# Side-chain swaps in a minibinder against an actinomycete glycolipid-binding protein

The site on this glycolipid-binding protein from Actinomycetes poses a mixed chemical problem. A binder must satisfy exposed backbone groups, cover nonpolar side chains, and accommodate both acidic loops and nearby arginines.

Target sequence: MTTRVVAWRRADEDAGHSLARMERRPGGWLFHGTEVLAGPETLLACSFRVEVDDACATRSVEVTAVSAAGERRLVLAAGDDRRWTRDGEPDPALDGCVDVDVAATPLTNTLPIRRLAGLAAGEEVVTPVAWVDVPALGVTRVDQTYRRLGERSWRYSDDAHGAFELTVDDDGLVVDYTGMSTRVAG

Starting binder, a helical design of 64 residues: DSEIHKMIEELAKKLSEEQKRELAKMDYPEFLKAIKEIFGEEALAEFSEVGISLFRRRIAREVA

The two are predicted to dock like this:
Amino acid sequence: MTTRVVAWRRADEDAGHSLARMERRPGGWLFHGTEVLAGPETLLACSFRVEVDDACATRSVEVTAVSAAGERRLVLAAGDDRRWTRDGEPDPALDGCVDVDVAATPLTNTLPIRRLAGLAAGEEVVTPVAWVDVPALGVTRVDQTYRRLGERSWRYSDDAHGAFELTVDDDGLVVDYTGMSTRVAG
Amino acid sequence: DSEIHKMIEELAKKLSEEQKRELAKMDYPEFLKAIKEIFGEEALAEFSEVGISLFRRRIAREVA
Repeated sequence: MTTRVVAWRRADEDAGHSLARMERRPGGWLFHGTEVLAGPETLLACSFRVEVDDACATRSVEVTAVSAAGERRLVLAAGDDRRWTRDGEPDPALDGCVDVDVAATPLTNTLPIRRLAGLAAGEEVVTPVAWVDVPALGVTRVDQTYRRLGERSWRYSDDAHGAFELTVDDDGLVVDYTGMSTRVAG
Repeated sequence: DSEIHKMIEELAKKLSEEQKRELAKMDYPEFLKAIKEIFGEEALAEFSEVGISLFRRRIAREVA
């Protein structure tokens, strides 16, 4: 039985920390995390749970966010056919998405990285994600490109947000999200 | 990392609050075009695509 607990600190001027737990479960993995951001322009807390199958395809997501605007909660679910529901209702705009991507945490980048572990350096894949904004918890489909740069190095990008680089450990958990977050424990 | 953040902060301090609000509404290609017009291409020559993306996120976060 494999369980990891890791923590990150924001690498920019925002004061913030993230803690996440990765746990092996029958038929897949459970990822659980908490984020607190308390910087000059940002004051929020976010908790999330993500269940994935053995291929790291998302099955369910629960997100709760607290900010000055109040408390928000979001529930996503996806079947083997990659049809999604948002708060119990079908959401065809998300159909085909494989991963959830919860903004403000480096944890969910682990999902496509683990699934795409077979890519050679220089290879890339476009993968659709259900992108969750925090703290508003709006969800949109984003087609992200994941490119393997080396054994532990990855780049991902999309047309609207630009490009970002990551290093990961042997479990695909982020060690450094360049300019955003740095692992401090675990 | 820290050098890129320092460069981003130096440029961000040169932007007015109105410029930041306008930039925060832009997607990546619009943002890149706008900062090239504001700062000139030479001032941005040391920024990679990742560096520009981090600059954009920094501005968007400040305005939010």

All structures and outcomes here come from computational prediction, and none from binding experiments. Each variant carries one swap in the binder and is compared with the parent, the best design so far.

## 1. Tyr28→His

In helix 3, Tyr28 rests against the target's His161 and Gly162 and makes a backbone-to-backbone hydrogen bond with Ala160. The variant is predicted to bind worse. It has no reliable placement, perhaps because the smaller, more polar ring covers this surface less well.

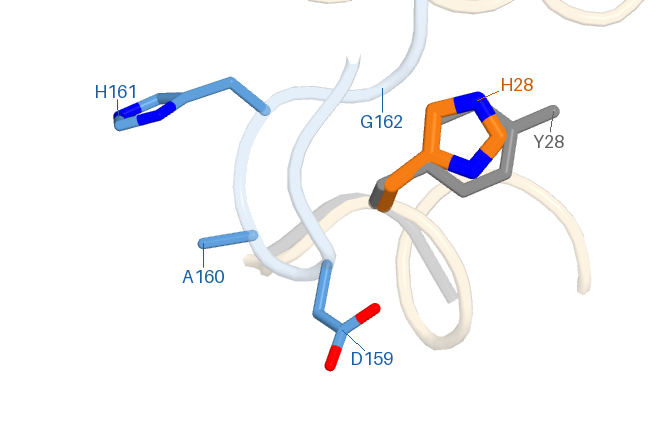
Tyr28→His overlaid on the parent's pose, with the old side chain gray, the new one orange, and target residues Asp159 to Gly162 blue. Throughout, dashed lines are the polar contacts of just the one model drawn; the text follows the consensus of the predictions, so the two can differ.

## 2. Glu49→Asp

Glu49, in helix 5, forms a salt bridge with the target's Arg155 and touches Ala163. The swap is predicted to stabilize the complex greatly and is carried forward. Asp49 keeps the bridge and gives up the Ala163 contact. A shorter acid may hold the same charge pair with less flexibility to lose.

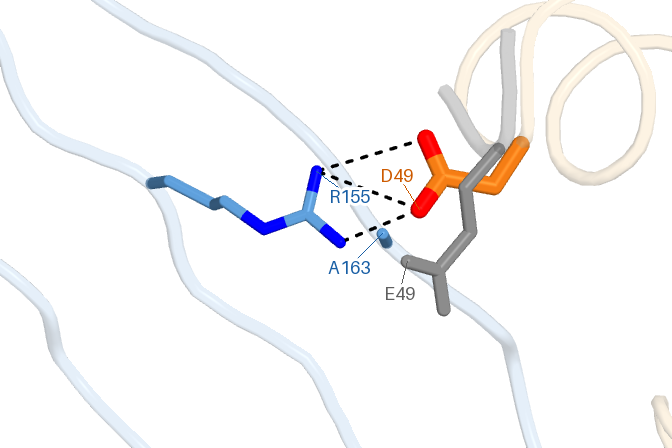
Glu49→Asp with the target's Arg155 and Ala163.

## 3. Arg57→Gln

Arg57 of helix 5 lies against the target's Met180, close to the like charge of Arg10. Glutamine is inferior by the score. It contacts the target's Phe164 and Met180, but binder Arg61 loses its hydrogen bond to target Thr42. Relieving the repulsion apparently does not repay removing a positive charge near an acidic loop.

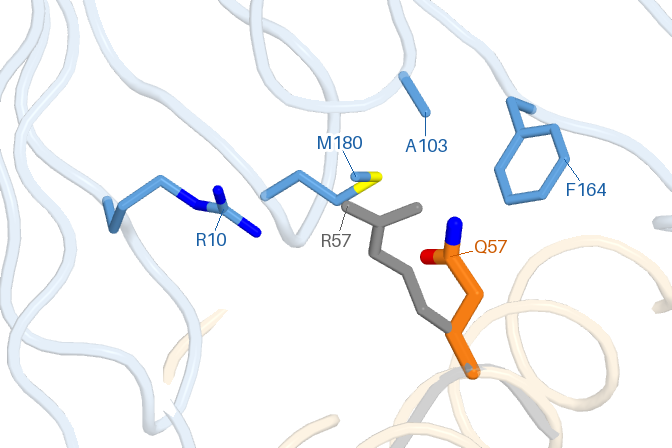
Arg57→Gln with the target's Arg10, Phe164 and Met180.

## 4. Tyr28→Asn

A small amide replaces the helix 3 ring that covers the target's His161 and Gly162. Predicted binding is far worse, and no dependable pose emerges. Together with the histidine result, this suggests that the patch needs a broad aromatic side chain.

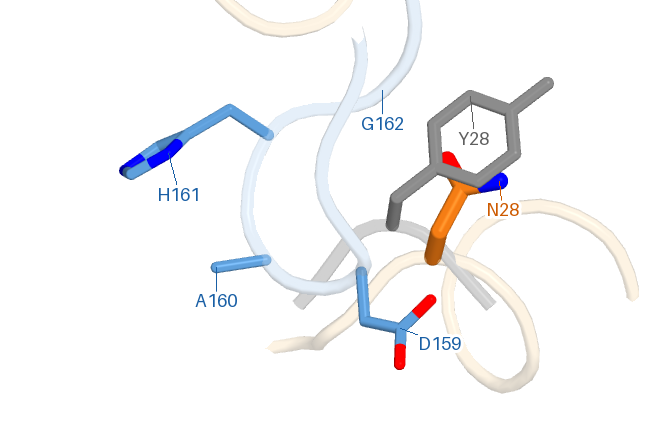
Tyr28→Asn on the parent's pose, beside target residues Asp159 to Gly162.

## 5. Arg61→Asp

From helix 5, Arg61 forms a salt bridge with the target's Asp14 and a hydrogen bond with Thr42, while lying near Arg10. Reversing its charge is predicted to destabilize the complex severely. The new arrangement is uncertain, but aspartate would probably repel Asp14 and fall short of Thr42.

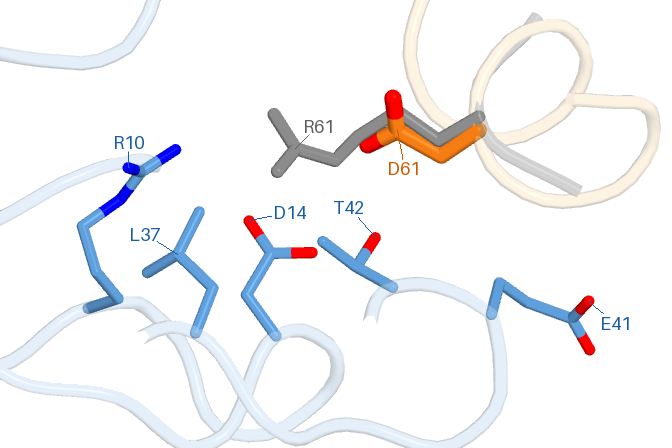
Arg61→Asp on the parent's pose, near the target's Arg10, Asp14 and Thr42.

## 6. Ser53→Thr

Ser53, in helix 5, sits against the target's Gly162 and Phe164 and hydrogen-bonds to the backbone of Ala163. By the score, this variant is inferior. Thr53 keeps those contacts and adds packing against Ala163, but binder Arg61 and Glu62 lose touch with target Thr42 and Glu41, respectively. The extra methyl may nudge the helix, displacing its far end.

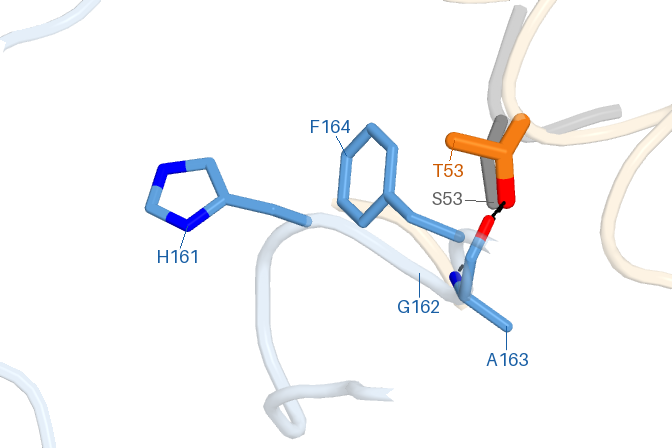
Ser53→Thr with target residues His161 to Phe164.

## 7. Val50→Arg

Val50 of helix 5 meets the target strand at Ala163, Phe164 and Glu165. With arginine, the design is predicted to bind much worse. The model settles on no clear pose. A long, charged side chain likely fits poorly in this close contact, even with Glu165 nearby.

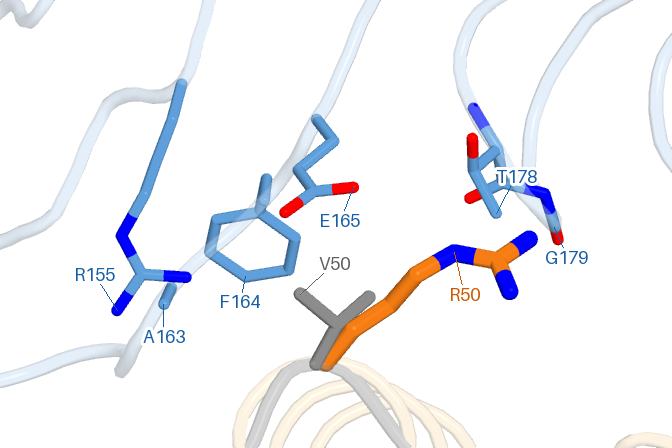
Val50→Arg on the parent's pose, near the target's Arg155, Ala163, Phe164 and Glu165.

## 8. His5→Lys

In helix 1, His5 touches the target's Gly179 and hydrogen-bonds to its backbone. The variant is far inferior by the score. Lys5 only grazes the target's Ala11 and Asp12, suggesting that a flexible amine cannot reproduce the ring's hydrogen-bond geometry.

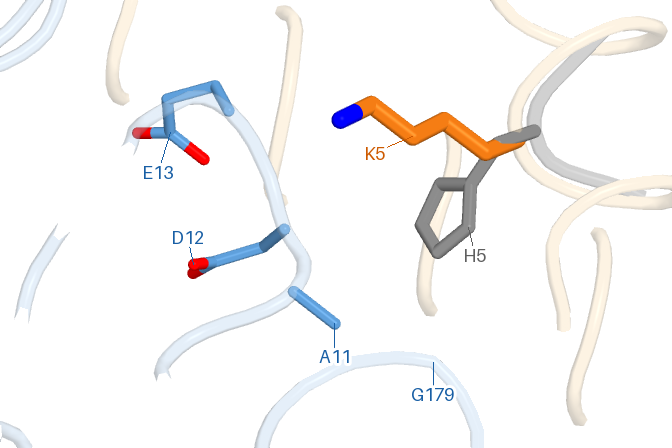
His5→Lys with the target's Ala11, Asp12 and Gly179.

## 9. Asp49→Ala

This swap removes the helix 5 carboxylate that pairs with the target's Arg155. It is predicted to destabilize the complex greatly. The binder can no longer be placed reliably, consistent with the salt bridge acting as an anchor.

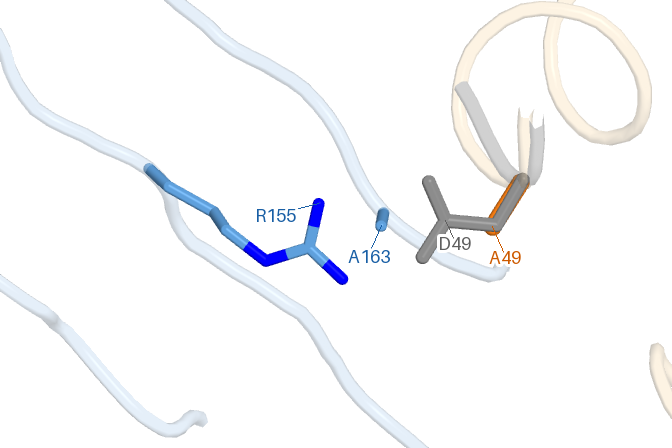
Asp49→Ala on the parent's pose, with the target's Arg155 and Ala163.

## 10. Arg56→Asn

Arg56 extends from helix 5 to lie against the target's His161. Much worse binding is predicted for asparagine. Its contacts are uncertain, but it may be too short to reach the target, and it removes a positive charge from beside a largely acidic site.

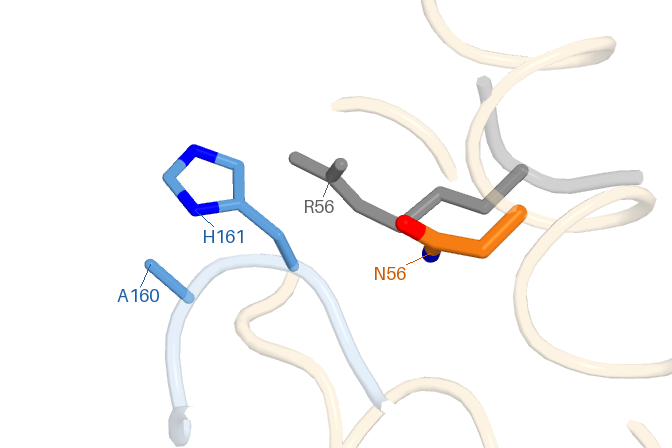
Arg56→Asn with the target's Ala160 and His161.

## 11. Arg56→Lys

The same arginine, resting on the target's His161, gives way to another long, basic residue. This variant is predicted to bind better and becomes the parent. Lys56 hydrogen-bonds to the backbone of target Ala160, which its compact amine may approach more easily. Elsewhere, binder Asp27 and Tyr28 lose their packing and hydrogen bond, respectively, with Ala160, and binder His5 packs less closely on target Gly179.

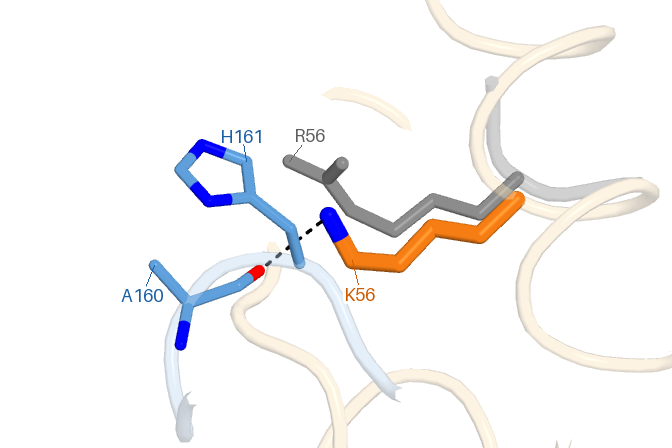
Arg56→Lys with the target's Ala160 and His161.

## 12. Val50→Trp

In this parent, Val50 of helix 5 contacts the target's Phe164 and Glu165. Tryptophan is far inferior by the score and yields no trustworthy pose. Since both charged and aromatic replacements fare badly, excess size is the likely shared cause.

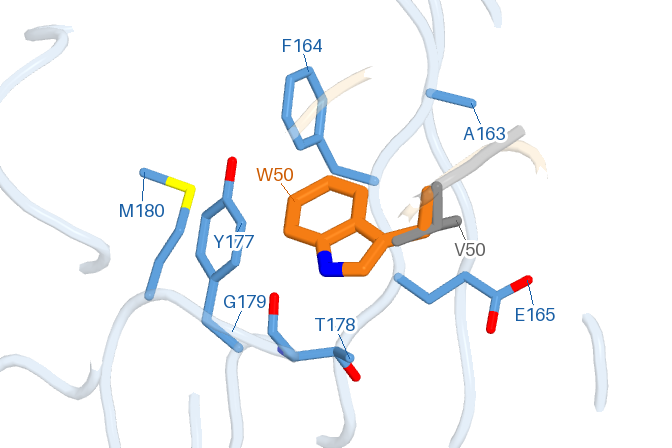
Val50→Trp on the parent's pose, near the target's Phe164, Glu165 and Tyr177 to Met180.

## 13. Asp49→Tyr

An aromatic ring replaces the helix 5 acid facing the target's Arg155. The design is predicted to bind far worse, and its placement is unresolved. Neither small alanine nor large tyrosine substitutes for the acid, which points to charge as the requirement.

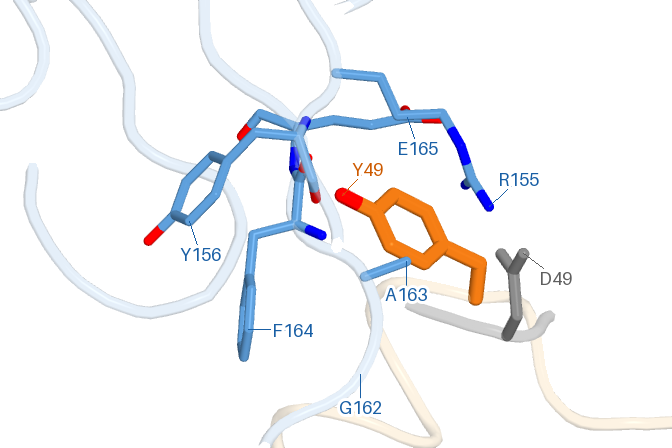
Asp49→Tyr on the parent's pose, near the target's Arg155 and Gly162 to Glu165.

## 14. Arg58→Val

Arg58, in helix 5, only brushes the target's Glu13. The swap is predicted to destabilize the complex strongly. Val58 makes no persistent target contact, while binder Tyr28 regains its backbone hydrogen bond with target Ala160. These contacts do not explain so large an effect; valine's low helix propensity or the lost charge may contribute.

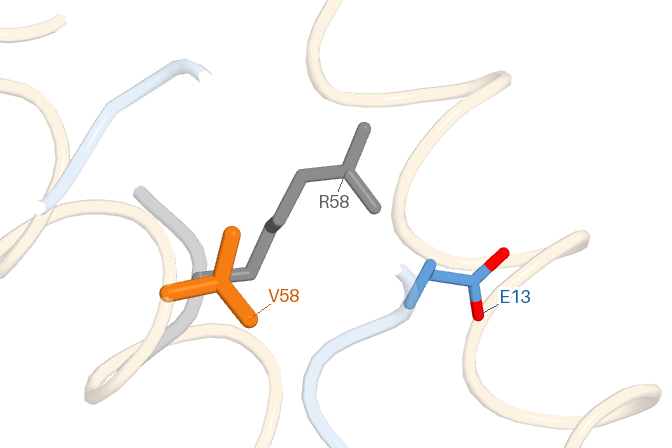
Arg58→Val with the target's Glu13.

## 15. Asp1→Ala

In the binder's N-terminal loop, Asp1 hydrogen-bonds to the backbone of target Gly179 and lies near the like-charged Asp176. Predicted binding is essentially unchanged, so the parent is kept. Ala1 has no lasting target contact, and losing the bond may offset relieving the repulsion.

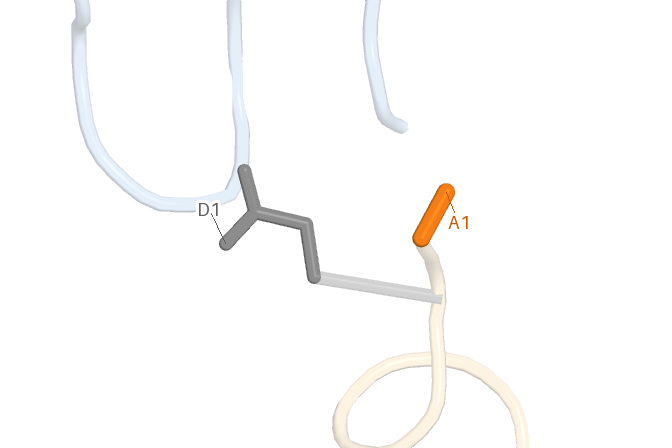
Asp1→Ala, with the parent overlaid on the variant's pose and no target residue close enough to draw.

## 16. Asp27→Met

Asp27, in the loop before helix 3, makes only glancing contact with the target's Asp159 and Ala160. By the score, methionine is far inferior. No reliable pose results, and the parent's contacts do not account for this. Aspartate may cap helix 3 and so help position binder Tyr28.

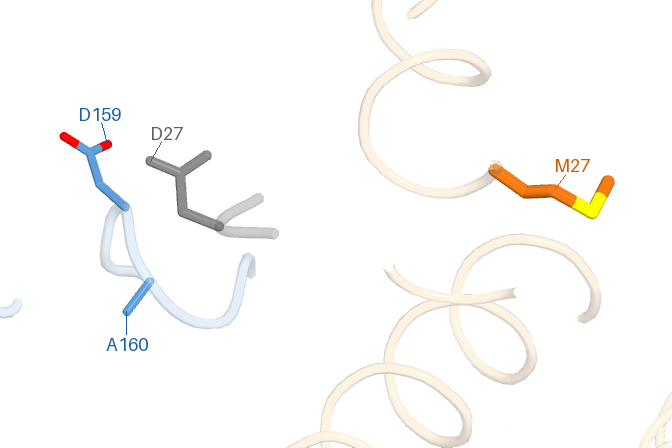
Asp27→Met on the parent's pose, with the target's Asp159 and Ala160.

## The resulting design and the target's preferences

The best design carries Glu49→Asp/Arg56→Lys and is predicted to bind far better than the start, with a confidently modelled interface.

Final sequence: DSEIHKMIEELAKKLSEEQKRELAKMDYPEFLKAIKEIFGEEALAEFSDVGISLFKRRIAREVA

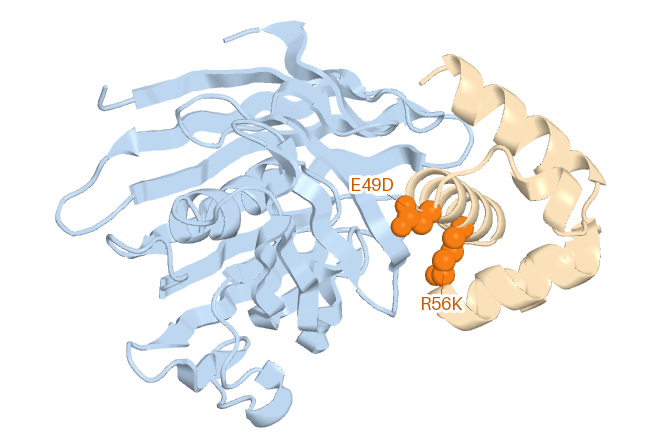
The whole final complex, with the target pale blue, the binder pale orange, and the side chains from Glu49→Asp/Arg56→Lys as orange spheres.

The predictions favor an interface carried mainly by binder helix 5. Position 49 needs an acid, preferably aspartate, opposite target Arg155. Compact Val50 and Ser53 suit the target strand around Phe164, and position 56 prefers lysine, which reaches the backbone of target Ala160. Arginines at 57 and 61 engage the target's acidic loop at Asp12 and Asp14. Binder Leu54 covers target Gly179 and Met180, although no swap tests it.

Outside that helix, the models favor binder His5 against the backbone of target Gly179, and Tyr28 over target His161 and Gly162. Binder position 1 tolerates alanine. The predictions argue against added bulk at 50 or 53, neutral residues at 49, smaller polar residues at 28, and loss of positive charge at 56, 57 or 61. They also favor keeping binder Asp27 and Arg58, despite how little these touch the target.